Edits to an antibody Fv directed at a Flavobacterium HRDC domain

The target is an HRDC domain-containing protein from Flavobacterium sp., and the sequence used may represent just one of its domains. The site is a helical surface that mixes hydrophobic side chains with acidic and basic ones.

Target sequence: MKTQKSENRLQQDDLTIDELKTFKALRSWRNDLAEKLNWSAFRICHNSHLLEIAKKNPKTFSELENISSFGKARAEKYGDDIILVLNSFKQI

Starting Fv: VH: QVQLQQSGPEVVKPGASVKMSCKASGYTFTLLGTHWVRQKPGQGLDWIGYILPKYDIIDYDEKFKGKATLTSDTSTSTAYMELSSLRSEDTAVYYCARNFLPMVGSFSFDYWGQGTLVTVSS VL: DIVMTQSPDSLAVSLGERVTMNCKSSQSLFRSDDGLNYLAWYQQKPGQSPKLLIYWADSRASGVPDRFSGSGSGTDFTLTISSVQAEDVAVYYCQQSLRGTTFGGGTKLEIK

This is the structural model for those sequences.
């Protein structure tokens, strides 16, 4: 069990195997969308957002809005996509 | 329950057009791409293209540009494909399928319609 | 365009035997920015629509039995059925989705 998690500096090593799979899915989603829109990936969101989302598994827009510095605007634009990715990787 | 229900079989003459439908249920239609795949008798699978309403994306494999036209009606969660200028070699089963994740550039199809048989004969 | 080549074209095995089948792509399917191989495997039973078995080369889709596994990276990929069941009679297709999407020609599995 990992007990050294920090809210400010979550790392890939802090993720379980299932959480890491979810993180890779979220990153693939973000990178595909950015490429299609001809944007840089961070214009959608940062890796730190995706790591925290994979770890905390927010199930609602309200929970997603409360991810550190993610914010209401990103939750409104991308919340449906993100929650759908999370639900596709539901693990015990 | 996720379901993709396709319209019934079509028999048409060379030169005709056909428009088929794929009605989605059990999920939010606008968030996942609806893809179309052709399978000629006794042959493999050919990707045709997809539509993703959330981002207003419609894209085609090069060999189907000008042949296939994809549209959707989000109020009925229905995707449509029209095939034009049909020839006998267009005889095939045409599947719709949904993308597994809300991806715009990488595709894995977890649910498929039952297929629509199009027969082009004189 | 990425060409997908499957081998063998067909094979017949006894119930309970281990089966492997191969898929080769003309270009690497590995995407370095996310570390994923964009390869999927499908099963198509006679008279049915295809069913997703494996995505990203080695991830089992929901509801797919543990006897199915995928492996490989880059250009060379393998689908393995550890103990073939009667219901596994099908054609198996690989699919790349790195650049558009293309399918392999299929491998037909029969029980002898």
């Amino acid at each position: 069990m990992k007990t050294q998690k920090s809210e400010n500096r979550l790392q890939q090593d802090d993720l379980t195997i299932d959480e890491l799979k979810t993180f890779k899915a979220l990153r693939s989603w973000r990178n595909d969308l950015a490429e299609k829109l001809n944007w840089s990936a961070f214009r959608i969101c940062h890796n730190s957002h995706l790591l925290e989302i994979a770890k905390k598994n927010p199930k609602t827009f309200s929970e997603l809005e409360n991810i550190s510095s993610f914010g209401k605007a990103r939750a409104e634009k991308y919340g449906d996509d993100i929650i759908l990715v999370l639900n596709s990787f539901k693990q015990i | 329950q996720v379901q993709l229900q396709q319209s019934g079989p079509e028999v048409v003459k060379p030169g005709a057009s056909v428009k088929m439908s794929c009605k989605a249920s059990g999920y939010t239609f606008t968030l996942l791409g609806t893809h179309w795949v052709r399978q000629k008798p006794g042959q493999g699978l050919d990707w045709i293209g997809y539509i993703l309403p959330k981002y207003d994306i419609i894209d085609y494999d090069e060999k189907f540009k000008g042949k296939a036209t994809l549209t959707s009606d989000t109020s009925t969660s229905t995707a449509y494909m029209e095939l034009s200028s049909l020839r006998s070699e267009d005889t095939a089963v045409y599947y719709c399928a949904r993308n597994f994740l809300p991806m715009v550039g990488s595709f894995s199809f977890d649910y498929w319609g039952q297929g629509t048989l199009v027969t082009v004969s004189s | 365009d990425i060409v997908m080549t499957q081998s063998p074209d067909s094979l017949a095995v006894s119930l309970g035997e281990r089966v492997t089948m191969n898929c080769k792509s003309s270009q690497s399917l590995f995407r370095s920015d996310d570390g994923l191989n964009y390869l999927a495997w499908y099963q198509q039973k006679p008279g049915q629509s295809p069913k997703l078995l494996i995505y990203w080369a080695d991830s089992r889709a929901s509801g797919v039995p543990d006897r199915f596994s995928g492996s490989g990276s880059g250009t060379d990929f393998t689908l393995t059925i550890s103990s073939v069941q009667a219901e596994d009679v099908a054609v198996y297709y690989c699919q790349q989705s790195l650049r558009g999407t293309t399918f392999g020609g299929g491998t037909k599995l029969e029980i002898k």

Binder residues are marked HC (heavy chain) or LC (light chain), and residues without either mark belong to the target. Numbering runs sequentially along each chain and follows no antibody scheme. All structures and outcomes are inferred from structure prediction, and none is measured. Each step is made on, and compared with, the best design so far, called the current lead.

The first step, HC M103→V in CDR-H3, leaves computed binding about the same. Methionine lies against S28 and W29, whereas the shorter valine keeps W29 and trades S28 for D32. Elsewhere, HC Y55 settles against D81. A long hydrophobic side chain seems unnecessary at this position, and the starting design remains the current lead.

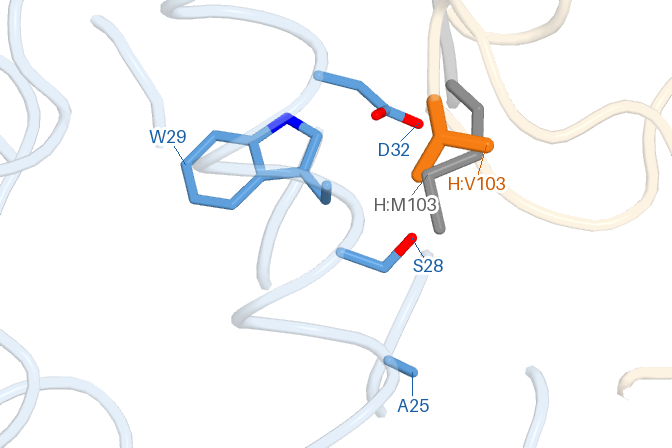
HC M103→V beside target S28, W29 and D32, with the old side chain in gray, the new one in orange and target residues in blue. The close-ups each come from a single predicted structure, whose polar contacts are dashed; some don't hold up in repeat predictions, and the text doesn't count them.

HC V104→P, at the next position in the loop, is favored by the calculation and becomes the current lead. Proline rests on D32, L33 and K36, just as valine does. HC Y55 again gains its contact with D81, but that brought no benefit in the previous step. The contacts therefore explain little, although proline restricts the backbone and may hold the loop in a shape that suits the helix.

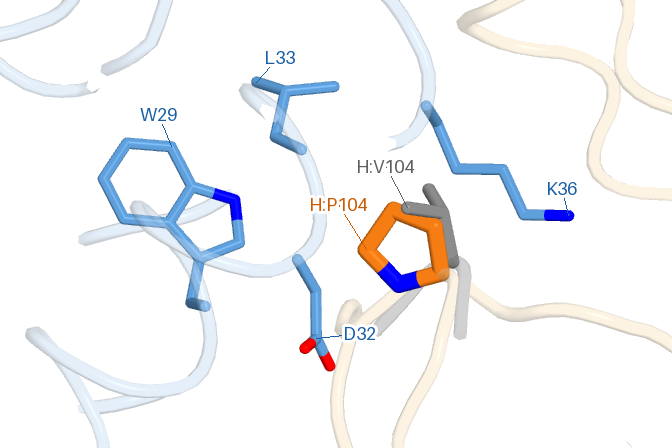
HC V104→P with target W29, D32, L33 and K36.

With LC D34→V in CDR-L1, computed binding goes up, and the edit is carried forward. The aspartate makes a backbone hydrogen bond to R27 and touches S28. Valine preserves both and also fits against R27 and N31. Nearby, LC R31 gains a salt bridge to target E35, and LC Y38 now touches and hydrogen bonds to D32. A compact nonpolar side chain probably seats this loop more closely on the helix.

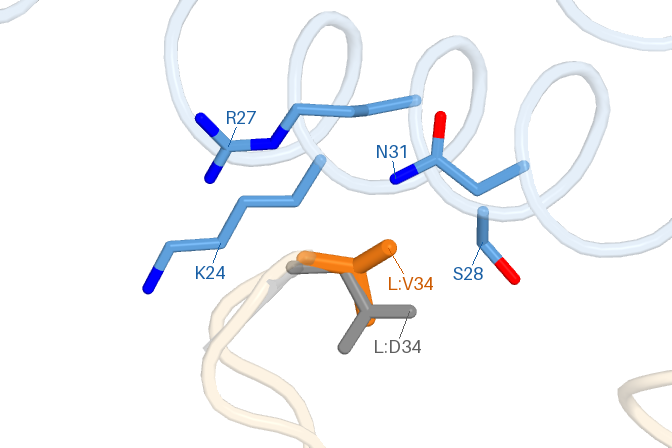
LC D34→V with target K24, R27, S28 and N31.

The calculation is indifferent to LC L98→Y in CDR-L3. Neither leucine nor tyrosine keeps up any contact with the target, so the aromatic ring has nothing to engage. The edit is not retained.

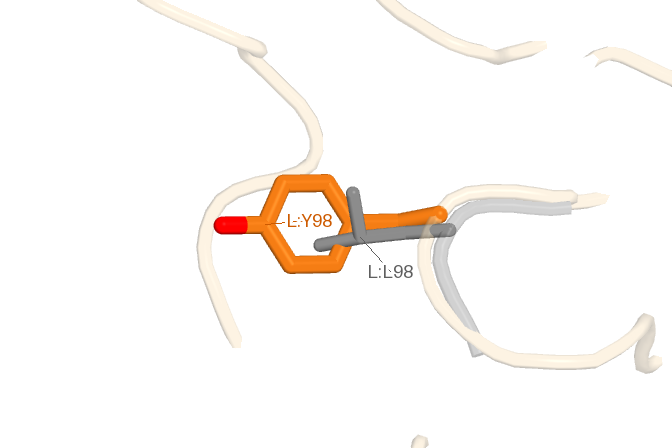
LC L98→Y, with no target residue near enough to be drawn.

HC M103→S produces no clear shift in computed binding. Serine stays against W29, gives up methionine's contact with S28 and forms a hydrogen bond to D32. The new bond may simply offset the lost nonpolar surface. The current lead keeps methionine.

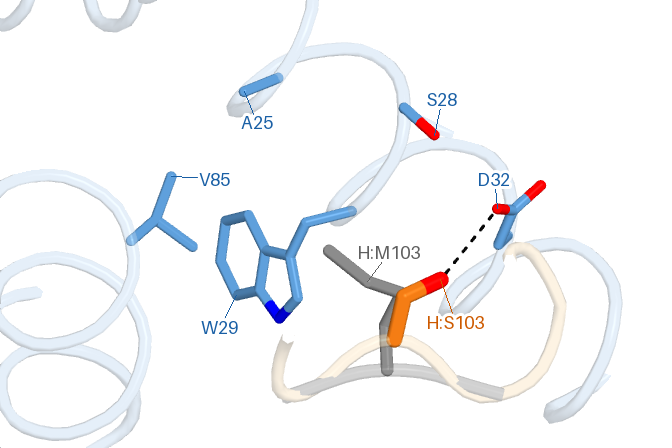
HC M103→S near target S28, W29 and D32.

Computed binding also holds level after HC Y50→W in CDR-H2. Tyrosine only grazes K36, and the larger tryptophan does no more. HC P104 exchanges its contact with K36 for one with W29. Extra bulk at this peripheral position appears to add little, and tyrosine stays.

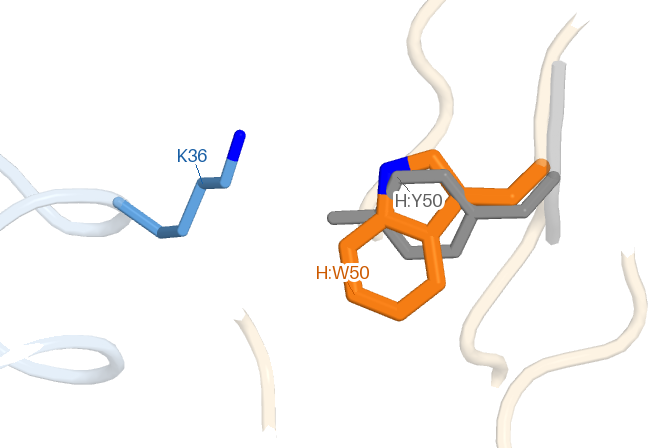
HC Y50→W next to target K36.

LC Y38→F in CDR-L1 is neither favored nor disfavored. Tyrosine touches D32 and hydrogen bonds to it and to S28, while phenylalanine, lacking the hydroxyl, merely brushes S28. The salt bridge from LC R31 to target E35 and the contact of LC V34 with N31 also disappear. A new backbone hydrogen bond from HC G105 to D32 may partly compensate, but the hydroxyl appears dispensable in the model. The current lead is unchanged.

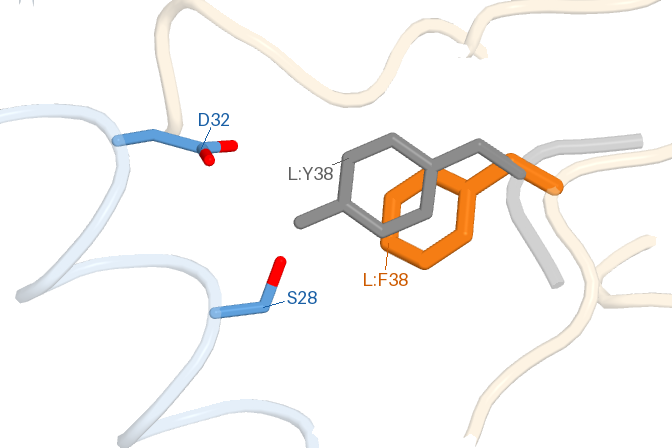
LC Y38→F with target S28 and D32.

The next step combines HC L31→F in CDR-H1 with HC Y50→L, and computed binding goes down. At HC position 31, leucine spans D80 and L84, but phenylalanine reaches only D80. At HC position 50, leucine loses tyrosine's faint contact with K36. HC K54 also loses its hydrogen bond to the K77 backbone, and HC L101 parts from F89. Poorer coverage of the hydrophobic L84 and F89 is a plausible cause, though the effects of the two edits cannot be separated. Both are discarded.

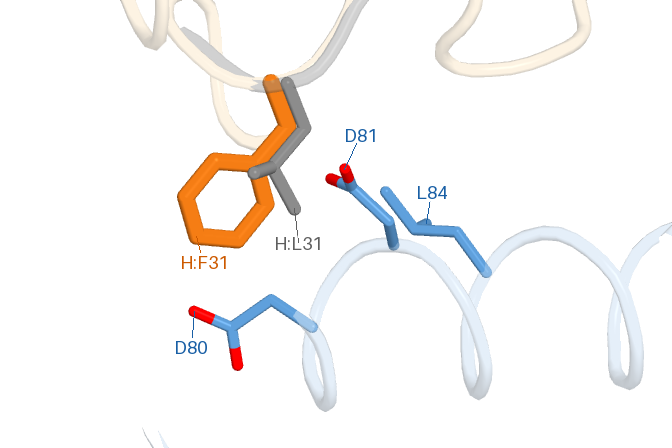
HC L31→F with target D80, D81 and L84.

LC R99→H in CDR-L3 makes no appreciable difference to the calculation. Neither side chain holds a lasting contact with the target, so the arginine's charge seems to contribute little. As with its neighbor LC L98, the original residue stays.

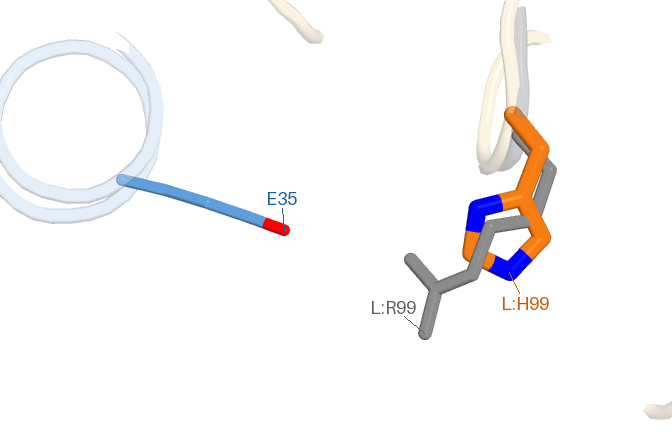
LC R99→H in the vicinity of target E35.

After LC Y38→K, computed binding is essentially unchanged. Lysine keeps the hydrogen bond to S28 and replaces tyrosine's contacts with D32 by a salt bridge. HC S106 gains hydrogen bonds to S28 and D32 as well. Since tyrosine, phenylalanine and lysine all fare alike, polar bonds at this position may do little more than repay the cost of displacing water. The edit is not adopted.

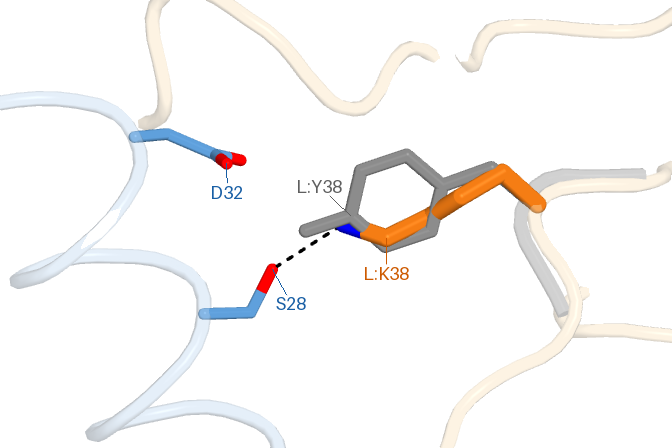
LC Y38→K with target S28 and D32.

HC Y55→K in CDR-H2 comes out roughly even with the current lead. Tyrosine lies against L33 and D81 and hydrogen bonds to the latter. Lysine can fill a similar role, with its aliphatic stem on L33 and its amine in a salt bridge with D81. Meanwhile HC M103 gains contact with D32, HC K54 loses its close fit against D81 and its bond to the K77 backbone, and HC S106 loses its backbone bond to D32. These gains and losses seem to cancel, and tyrosine is kept.

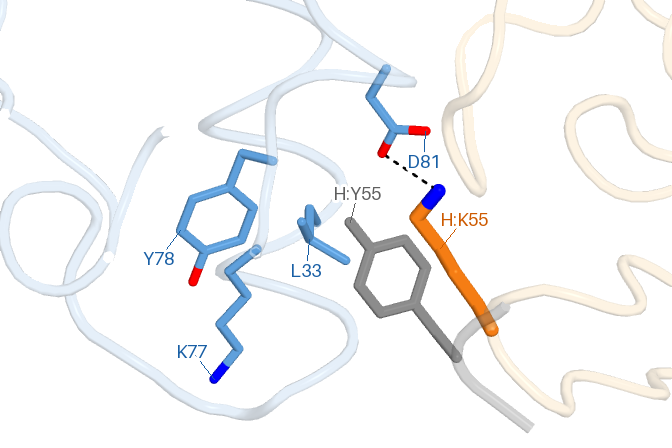
HC Y55→K among target L33, K77, Y78 and D81.

Made together, HC F100→N in CDR-H3 and LC V34→S are disfavored by the calculation. The phenylalanine covers S88 and F89, whereas asparagine finds no stable partner. Serine only skims K24 and S28, without valine's backbone bond to R27 or its fit along R27, S28 and N31. HC L32 leaves L84, HC L101 leaves F89 and HC S106 loses its backbone bond to D32, although HC Y55 picks up L37 and Y78. Each edit replaces a well-seated nonpolar group with a smaller polar one, so either or both could be responsible. Neither is kept.

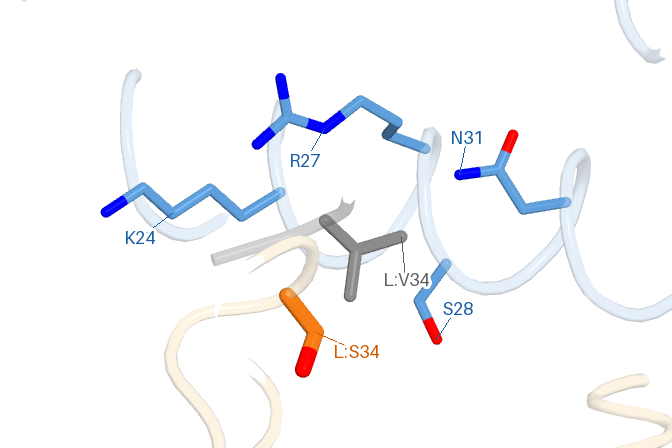
LC V34→S with target K24, R27, S28 and N31.

Pairing HC M103→D with LC G35→E in CDR-L1 sends computed binding up, and this design becomes the current lead. Where methionine simply leans on S28 and W29, aspartate hydrogen bonds to S28 and the W29 backbone while touching W29 and D32. Its charge does sit close to the like charge of D32. LC E35 retains glycine's backbone bond to K24 and adds a hydrogen bond to Q12 and a salt bridge to R27. LC R31 loses its salt bridge to target E35. The new polar pairings apparently outweigh these costs, but this step alone cannot divide the credit between the edits.

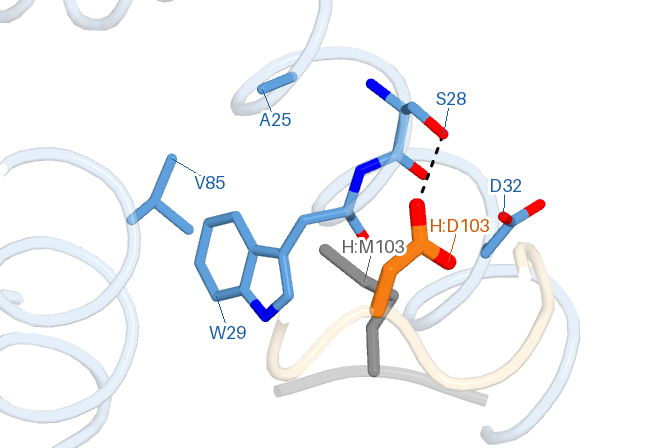
HC M103→D near target S28, W29 and D32.

HC P104→D is strongly disfavored and is dropped. Proline sits across D32, L33 and K36, but aspartate keeps only a marginal contact with D32. The edit removes a nonpolar surface from L33, frees the backbone and adds a negative charge beside both D32 and HC D103, all of which could contribute. The salt bridge from LC R31 to target E35 returns without rescuing the design.

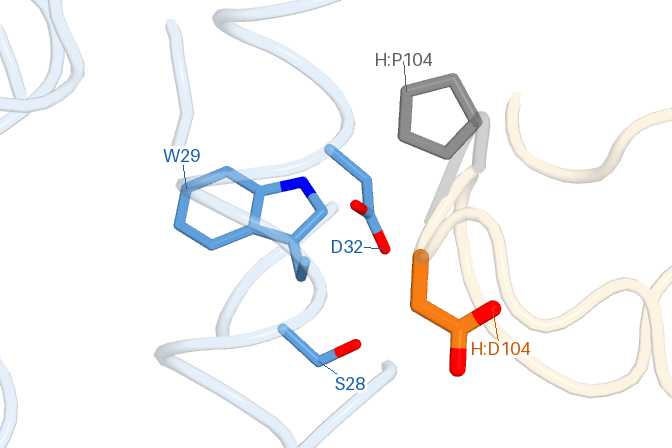
HC P104→D with target S28, W29 and D32, the old binder superposed on the new pose.

Computed binding goes down with HC D103→V, so aspartate stays. Valine touches only W29, losing the contact with D32 and the hydrogen bonds to S28 and the W29 backbone, while LC R31 again recovers its bridge to target E35. Because LC E35 is present in both designs, this comparison isolates the advantage of aspartate over valine. Valine and serine each only matched methionine in earlier leads, which suggests that the aspartate's particular hydrogen bonds matter more than small size or polarity alone.

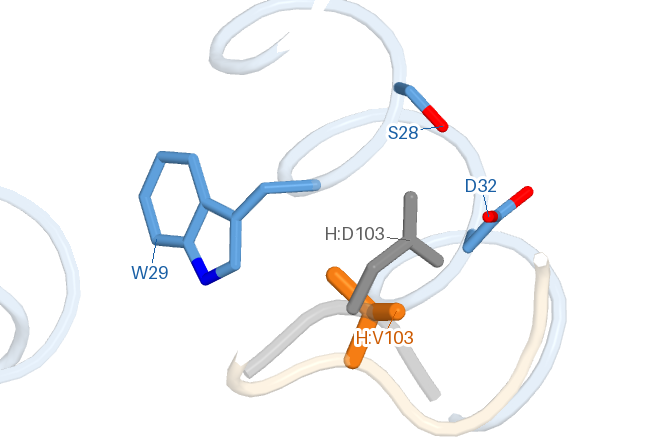
HC D103→V with target S28, W29 and D32.

The best design overall carries HC M103→D, HC V104→P, LC D34→V and LC G35→E. The calculation favors it over the starting Fv by a wide margin and models its interface with confidence.

Final Fv: VH: QVQLQQSGPEVVKPGASVKMSCKASGYTFTLLGTHWVRQKPGQGLDWIGYILPKYDIIDYDEKFKGKATLTSDTSTSTAYMELSSLRSEDTAVYYCARNFLPDPGSFSFDYWGQGTLVTVSS VL: DIVMTQSPDSLAVSLGERVTMNCKSSQSLFRSDVELNYLAWYQQKPGQSPKLLIYWADSRASGVPDRFSGSGSGTDFTLTISSVQAEDVAVYYCQQSLRGTTFGGGTKLEIK

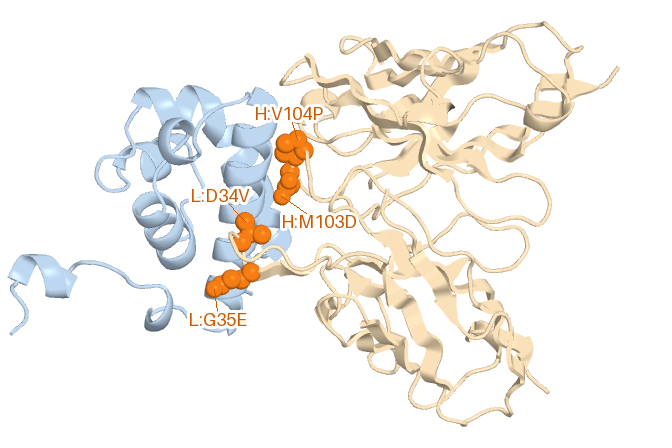
The whole final complex, with the target in pale blue, the binder in pale orange and side chains that differ from the start as orange spheres.

The predictions favor a binder that covers the target's hydrophobic W29, L33, L84, V85 and F89 with nonpolar side chains and places its charges selectively. In CDR-H3, this means HC F100, HC L101 and HC P102 over the hydrophobic patch, an aspartate at HC position 103 bonded to S28 and the W29 backbone, and a proline at HC position 104 across D32, L33 and K36. In CDR-L1, they favor valine at LC position 34 along R27, S28 and N31. Glutamate at LC position 35 complements R27, though its own contribution is untested. HC L31 and HC L32 on L84, HC K54 on D81, and LC Y55 and LC W56 on F89 support the modelled interface from the start.

The predictions argue most strongly against an aspartate at HC position 104. They also disfavor the paired edits that pull the binder off L84 and F89, including the one that puts small polar residues at HC position 100 and LC position 34. They show no gain from lysine at LC position 38 or HC position 55, from more bulk at HC position 50, or from the edits tried in CDR-L3, so a new salt bridge or a larger side chain is not by itself enough to raise computed binding.